Q: A histidine sits beside a leucine on one of this target's helices. The protein is an Asp23/Gls24 family envelope stress response protein from Bacillales, possibly a single domain of it, and the design is an 88-residue minibinder.

Target: MHNDHLDFETIQAASDIISAIVESSLEERKSVIPLKHERFTFFKRKEEPISITFRNTEVYLKIKLNIVKGKNILEETLRIQKEIKDEIVHLTGLKVKRVDLSVQKIISAGNALSEN

Starting binder: PELAEMERMDRILKLFLKAVRAVGKAEKEAKDPKHIAVLSQKMAQLWAAYGNADEEGIKEIYRDFIEFLKKNGYEVTENQLELLKSFN

Structure prediction before any mutation:
Amino acid sequence: MHNDHLDFETIQAASDIISAIVESSLEERKSVIPLKHERFTFFKRKEEPISITFRNTEVYLKIKLNIVKGKNILEETLRIQKEIKDEIVHLTGLKVKRVDLSVQKIISAGNALSEN
Amino acid sequence: PELAEMERMDRILKLFLKAVRAVGKAEKEAKDPKHIAVLSQKMAQLWAAYGNADEEGIKEIYRDFIEFLKKNGYEVTENQLELLKSFN
């Protein structure tokens, strides 16, 4: 495959690596319970928890997640946004225009391991 | 055969991600501009190897990265050594 230009495989590869970066970043955080941790339903595709859109060579991210209840949820969500954006820019060189976090649930710390 | 190729590509992606995040972290923490330039070049080499699905190339670049850390007095973490040992 001669890939000196943008094609479907190149765009798909960029989306895959960005998705993997986001996934790894969320898994490292005690404050986040990723949606993919639902019991038997991960392989039942319903809605993508990570949505990536490319516009004018810029990246737009929408991320659905659960947050563990803590002292300052707003500060934590802002930190997550900034750190995800910074890592993608640093690792890929792509410009990230927006990272939208959609908090689905706020989960009590005692229930974080059991999942709701 | 299609399942085996998908599993191979998944393995390469996971290897690449571990490697590029390790080199990227070292680049952000380095203070010497000469070291930053070397690490940035290694990140570019990792991207090229990943683009060619070159698993052995990724491993070689990562080995060079670990040797660079040792030569220049940087700490090599247990996780970095664990990844390196998994190449054998």
């Amino acid at each position: 495959m001669h890939n000196d230009h943008l094609d479907f495989e190149t765009i798909q590869a960029a989306s895959d690596i960005i998705s993997a970066i986001v996934e790894s970043s969320l898994e490292e955080r005690k404050s986040v319970i990723p949606l993919k941790h639902e019991r038997f339903t991960f392989f039942k595709r319903k809605e993508e928890p990570i949505s990536i859109t490319f516009r004018n060579t810029e990246v737009y991210l929408k991320i659905k997640l659960n947050i563990v209840k803590g002292k300052n949820i707003l500060e934590e969500t802002l930190r997550i946004q900034k750190e995800i954006k910074d890592e993608i820019v640093h690792l890929t060189g792509l410009k990230v225009k927006r990272v939208d976090l959609s908090v689905q649930k706020i989960i009590s710390a005692g229930n974080a391991l059991s999942e709701n | 055969p299609e399942l085996a190729e998908m599993e191979r590509m998944d393995r390469i992606l996971k290897l690449f991600l571990k490697a590029v995040r390790a080199v990227g972290k070292a680049e952000k923490e380095a203070k010497d501009p000469k070291h930053i330039a070397v690490l940035s070049q290694k990140m570019a080499q990792l991207w090229a190897a990943y683009g060619n699905a070159d698993e052995e190339g990724i491993k070689e670049i990562y080995r060079d990265f670990i040797e660079f850390l040792k030569k220049n007095g940087y700490e090599v973490t247990e996780n970095q050594l664990e990844l390196l040992k998994s190449f054998n």

How are the variants compared?

A: Each is made from the baseline, meaning the best design so far, and judged against it. Every structure and every effect on binding comes from computation, with no measurement behind it.

Q: What's the verdict on E82K?

A: Neutral. Predicted binding is about unchanged, so the baseline stays. Neither glutamate nor lysine at this position in the binder's fourth helix keeps up any contact with the target.

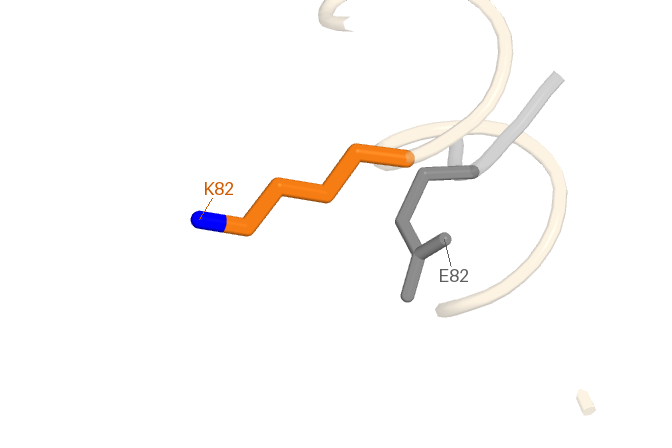
E82K, with the old side chain gray and the new one orange; target residues, otherwise blue, are too distant to appear. Dashes in these pictures mark polar contacts in a single prediction; the text counts only contacts that most of the models share.

Q: My colleague thinks M43L binds more poorly than the baseline. Is that true?

A: Yes, according to the prediction, so Met43 stays. From the binder's second helix it rests against target His90 and Leu91, whereas the leucine variant has no reliable binding pose. A branched side chain may fit there less well than flexible methionine.

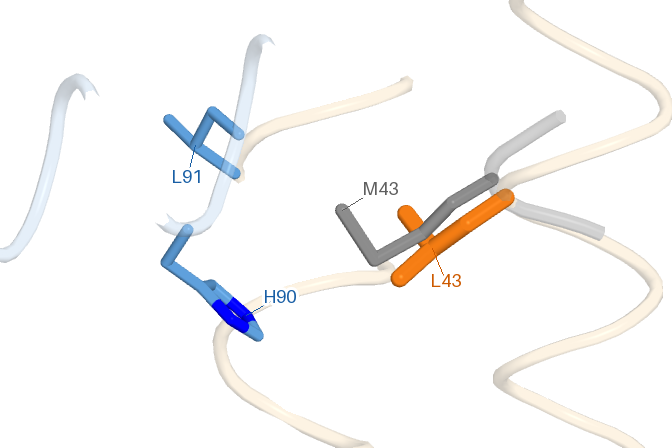
M43L beside target His90 and Leu91.

Q: Does L13F help or hurt?

A: Neither, in the model, and it isn't kept. In the binder's first helix, Leu13 touches target Ile17, and phenylalanine also reaches Ala20. The backbone of binder Gly24 gains a hydrogen bond to target His90, but binder Phe16 and Leu17 lose target Ile17 and Ile21, respectively. The changes may cancel out.

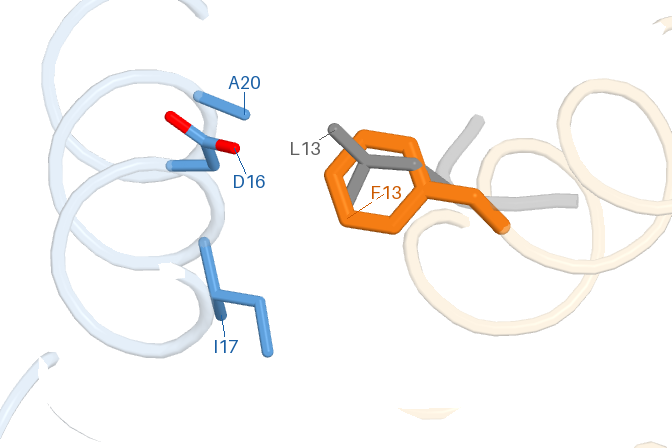
L13F with target Asp16, Ile17 and Ala20.

Q: How would you rate L17W?

A: Most likely harmful to predicted binding, so it is dropped. Leu17, in the binder's first helix, lies against target Ala20 and Ile21. With tryptophan the binder can't be placed confidently, which suggests too little room for the large ring.

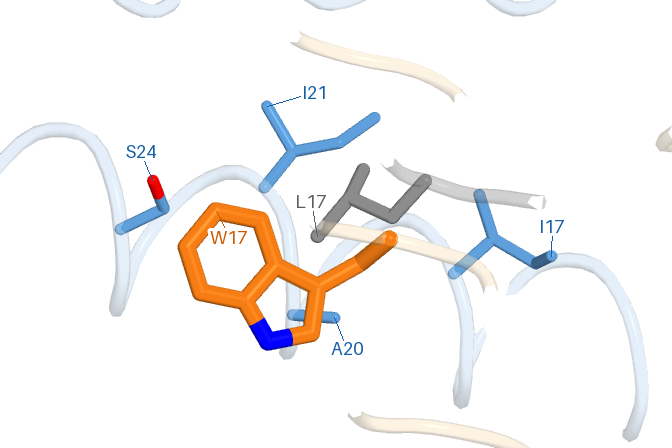
L17W with target Ile17, Ala20, Ile21 and Ser24.

Q: Would V20L bind less well than the baseline?

A: No, it is predicted to bind better, and it becomes the baseline. Both side chains meet target Leu91 from the first helix, and neighbouring binder Arg21 now also touches target Ser24. The longer leucine may settle the helix more snugly.

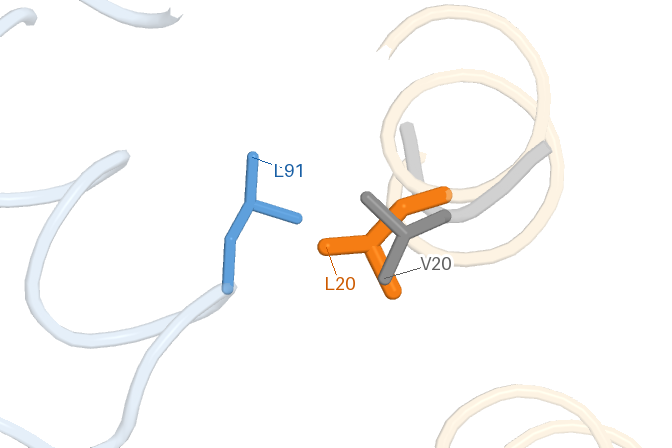
V20L next to target Leu91.

Q: What's the verdict on E27L?

A: Unfavourable, with weaker predicted binding. Glu27, in the binder's first helix, hydrogen-bonds to target His90. Leucine's side chain cannot, which may be why that variant's pose is uncertain. Glutamate stays.

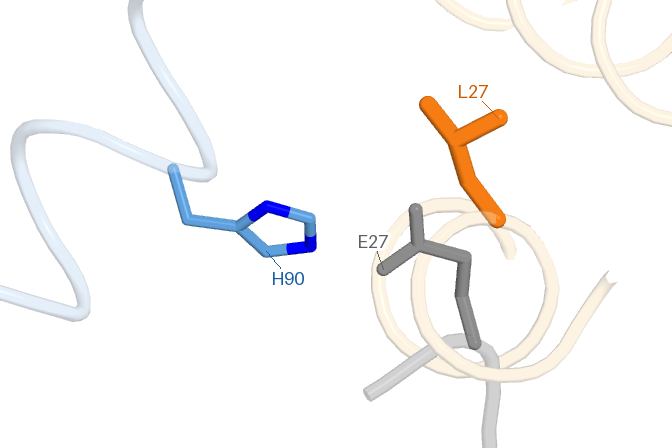
E27L next to target His90.

Q: Is G24Y a poorer binder than the baseline, as my colleague suspects?

A: Yes, the prediction agrees, so glycine stays. Binder Gly24 only grazes target His90 and Leu91, and the tyrosine variant finds no dependable pose. The first helix probably passes too close to the target here to fit a ring.

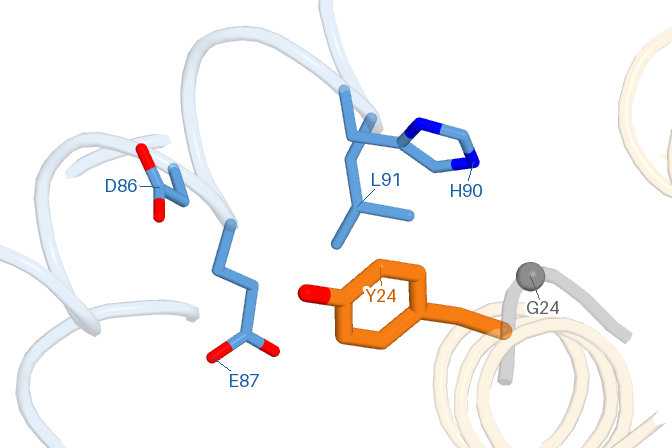
G24Y with target Asp86, Glu87, His90 and Leu91.

Q: Does W47A help or hurt?

A: It hurts predicted binding severely and is discarded. Trp47, in the binder's second helix, contacts target Ile17 and Thr92 and hydrogen-bonds to the backbone of target Leu91. No trustworthy pose emerges with alanine, presumably because it lacks both the broad ring and its hydrogen-bond donor.

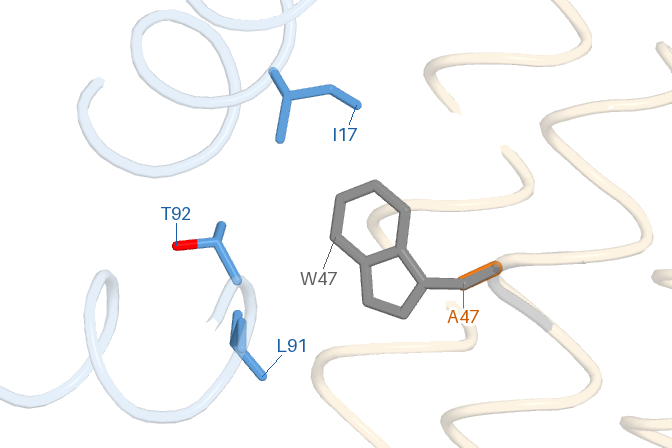
W47A laid onto the earlier design's pose, with target Ile17, Leu91 and Thr92.

Q: How does A22H rate as a replacement?

A: Highly beneficial in the prediction, and it becomes the baseline. Ala22, in the binder's first helix, has no lasting target contact, while histidine hydrogen-bonds to target Glu28. The pose also shifts: binder Arg21 gains packing against target Ile21 and Ser25 and a hydrogen bond to Ser24. In exchange, binder Met43 leaves target Leu91, and binder Trp47 loses its bond to that residue's backbone and its contact with target Thr92. The gain may owe much to this reseating.

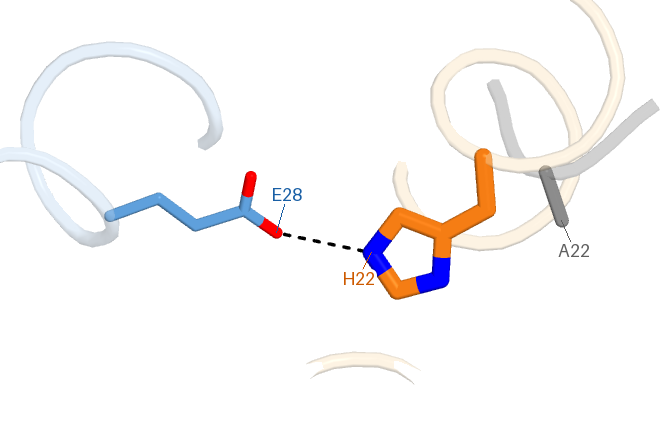
A22H beside target Glu28.

Q: Would L17A bind less well than that baseline?

A: No, its modelled binding is better, and it is carried forward. Alanine gives up leucine's contact with target Ile17 but keeps Ala20 and Ile21, while Tyr50 in the binder's second helix picks up target Ile17. Given the tryptophan result, a small side chain seems to suit this close approach of helices.

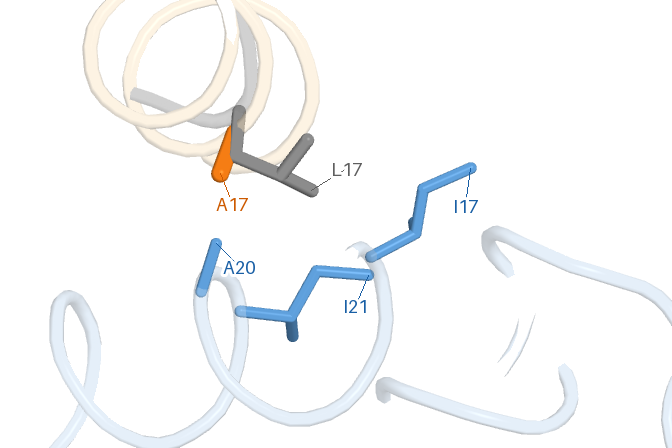
L17A with target Ile17, Ala20 and Ile21.

Q: And the verdict on R21H?

A: Unfavourable: computed binding weakens, so arginine stays. From the first helix, binder Arg21 forms salt bridges with target Glu28 and Glu87, hydrogen-bonds to Ser24, and lies along Ile21, Ser25 and Leu91. Histidine still touches the serines, but offers the glutamates only hydrogen bonds and loses Ile21 and Leu91. Although binder Trp47 regains its bond to the backbone of target Leu91, arginine's reach and charge appear to matter more.

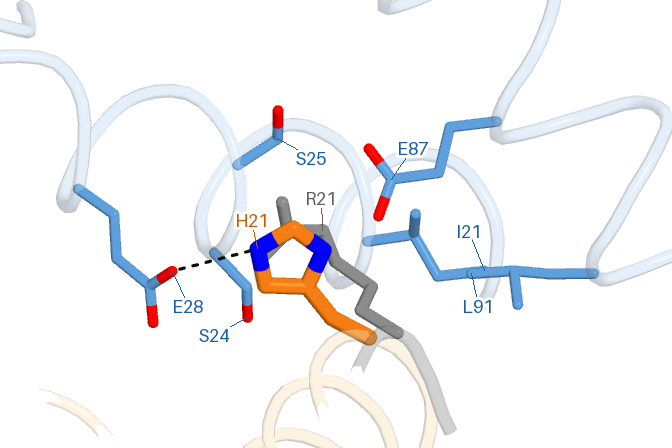
R21H among target Ile21, Ser24, Ser25, Glu28, Glu87 and Leu91.

Q: My colleague expects H22N to weaken binding. Do you agree?

A: No, predicted binding is comparable, and the baseline keeps His22. Asparagine only brushes target Glu28, and binder Gly24 loses its backbone bond to target His90. However, binder Lys25 gains a salt bridge with target Glu28, which may make up for histidine's hydrogen bond.

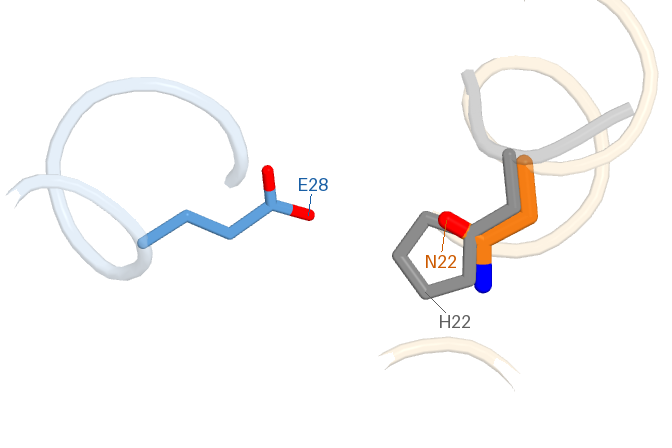
H22N beside target Glu28.

Q: Does K28L help or hurt?

A: Neither, as modelled, so lysine stays. Lys28, in the binder's first helix, scarcely reaches target Asp86 and His90. Leucine does settle against His90, but the added contact brings no evident benefit.

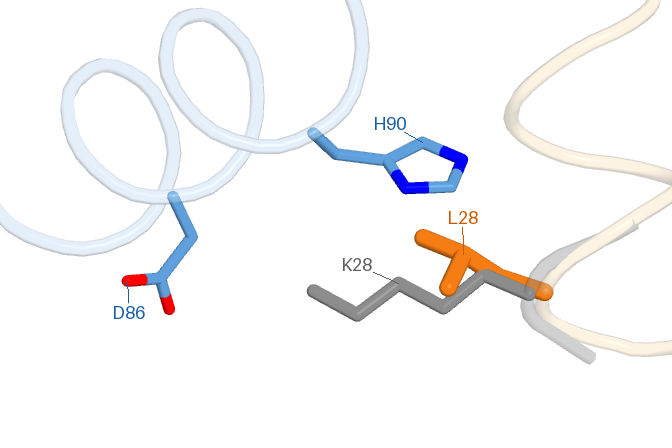
K28L with target Asp86 and His90.

Q: How would you rate E60K?

A: Most likely neutral, going by the prediction, and it isn't adopted. This position in the binder's third helix has no persistent target contact with either charge.

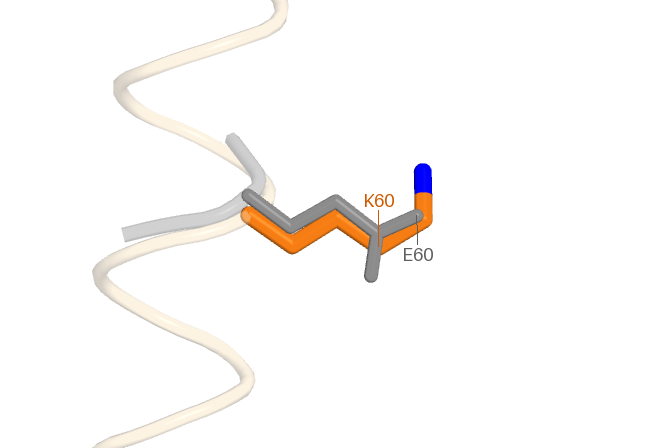
E60K, with no target residue near enough to draw.

Q: Would L13W bind less well than the baseline?

A: Yes, less well in the model, so leucine stays. Binder Leu13 now spans target Asp16, Ile17 and Ala20, whereas tryptophan keeps only Asp16. It is probably too bulky to sit on the hydrophobic part of that patch.

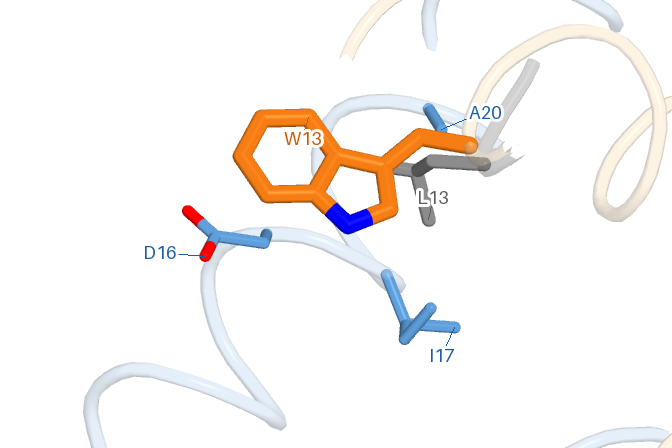
L13W with target Asp16, Ile17 and Ala20.

Q: What's the verdict on L20V, which restores the starting residue?

A: Neutral. Predicted binding is about the same, and Leu20 stays. Either residue contacts target Leu91, and with valine, binder Lys28 also rests on target His90. Leucine's earlier advantage seems to depend on the surrounding residues or the pose.

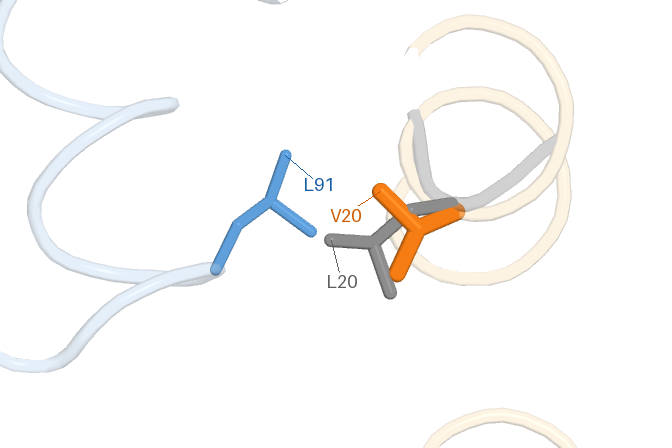
L20V next to target Leu91.

Q: Is it true, as my colleague thinks, that L13I binds more poorly?

A: No, computed binding is comparable, and the baseline is unchanged. Isoleucine covers target Asp16, Ile17 and Ala20 just as leucine does, in keeping with their similar size and hydrophobicity.

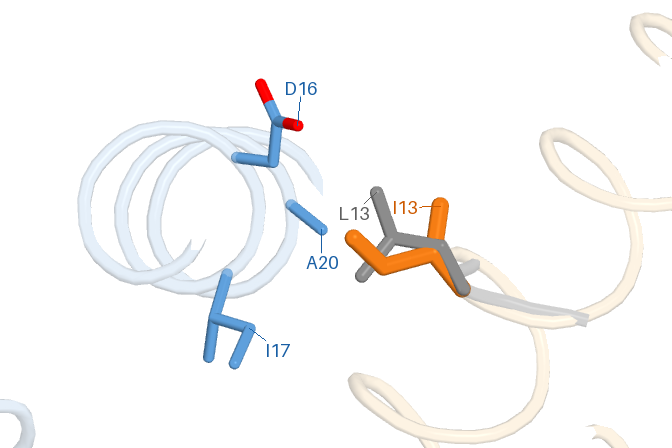
L13I with target Asp16, Ile17 and Ala20.

Q: Which design ranks best overall?

A: The one carrying L17A, V20L and A22H. It is predicted to bind far better than the start, with a confidently modelled interface.

Its sequence: PELAEMERMDRILKLFAKALRHVGKAEKEAKDPKHIAVLSQKMAQLWAAYGNADEEGIKEIYRDFIEFLKKNGYEVTENQLELLKSFN

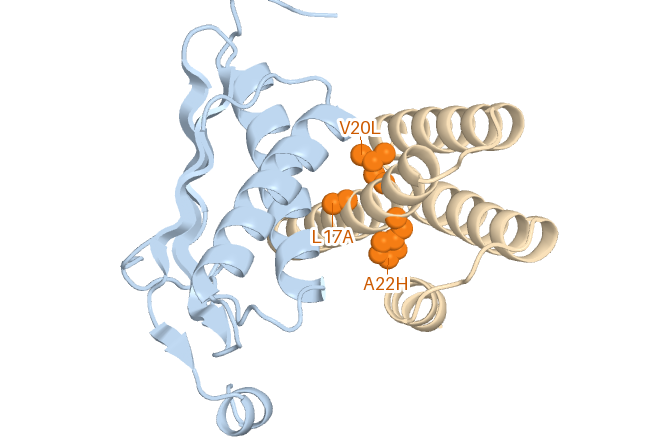
The whole final complex, with the target pale blue, the binder pale orange and side chains that differ from the start as orange spheres.

Q: What does this target want from a binder?

A: The predictions favour a first helix built around Arg21, whose long, positive side chain reaches target Glu28 and Glu87. Beside it, binder position 22 suits a polar residue, either histidine or asparagine. Target His90 takes hydrogen bonds from binder Glu27 and the backbone of Gly24. Binder Asp10 and Lys18 add salt bridges to target Arg39 and Glu27, respectively, though no variant tests them.

For the hydrophobic surface, the predictions favour leucine, isoleucine or phenylalanine at binder position 13, alanine at 17, and leucine or, in the final setting, valine at 20. The second helix brings Trp47 and Tyr50 onto target Ile17. Methionine beats leucine at binder position 43, at least before the pose shifts.

On the binder, they argue against tryptophan at 13 or 17, tyrosine at 24, histidine at 21 and leucine at 27, and most strongly against cutting Trp47 down to alanine.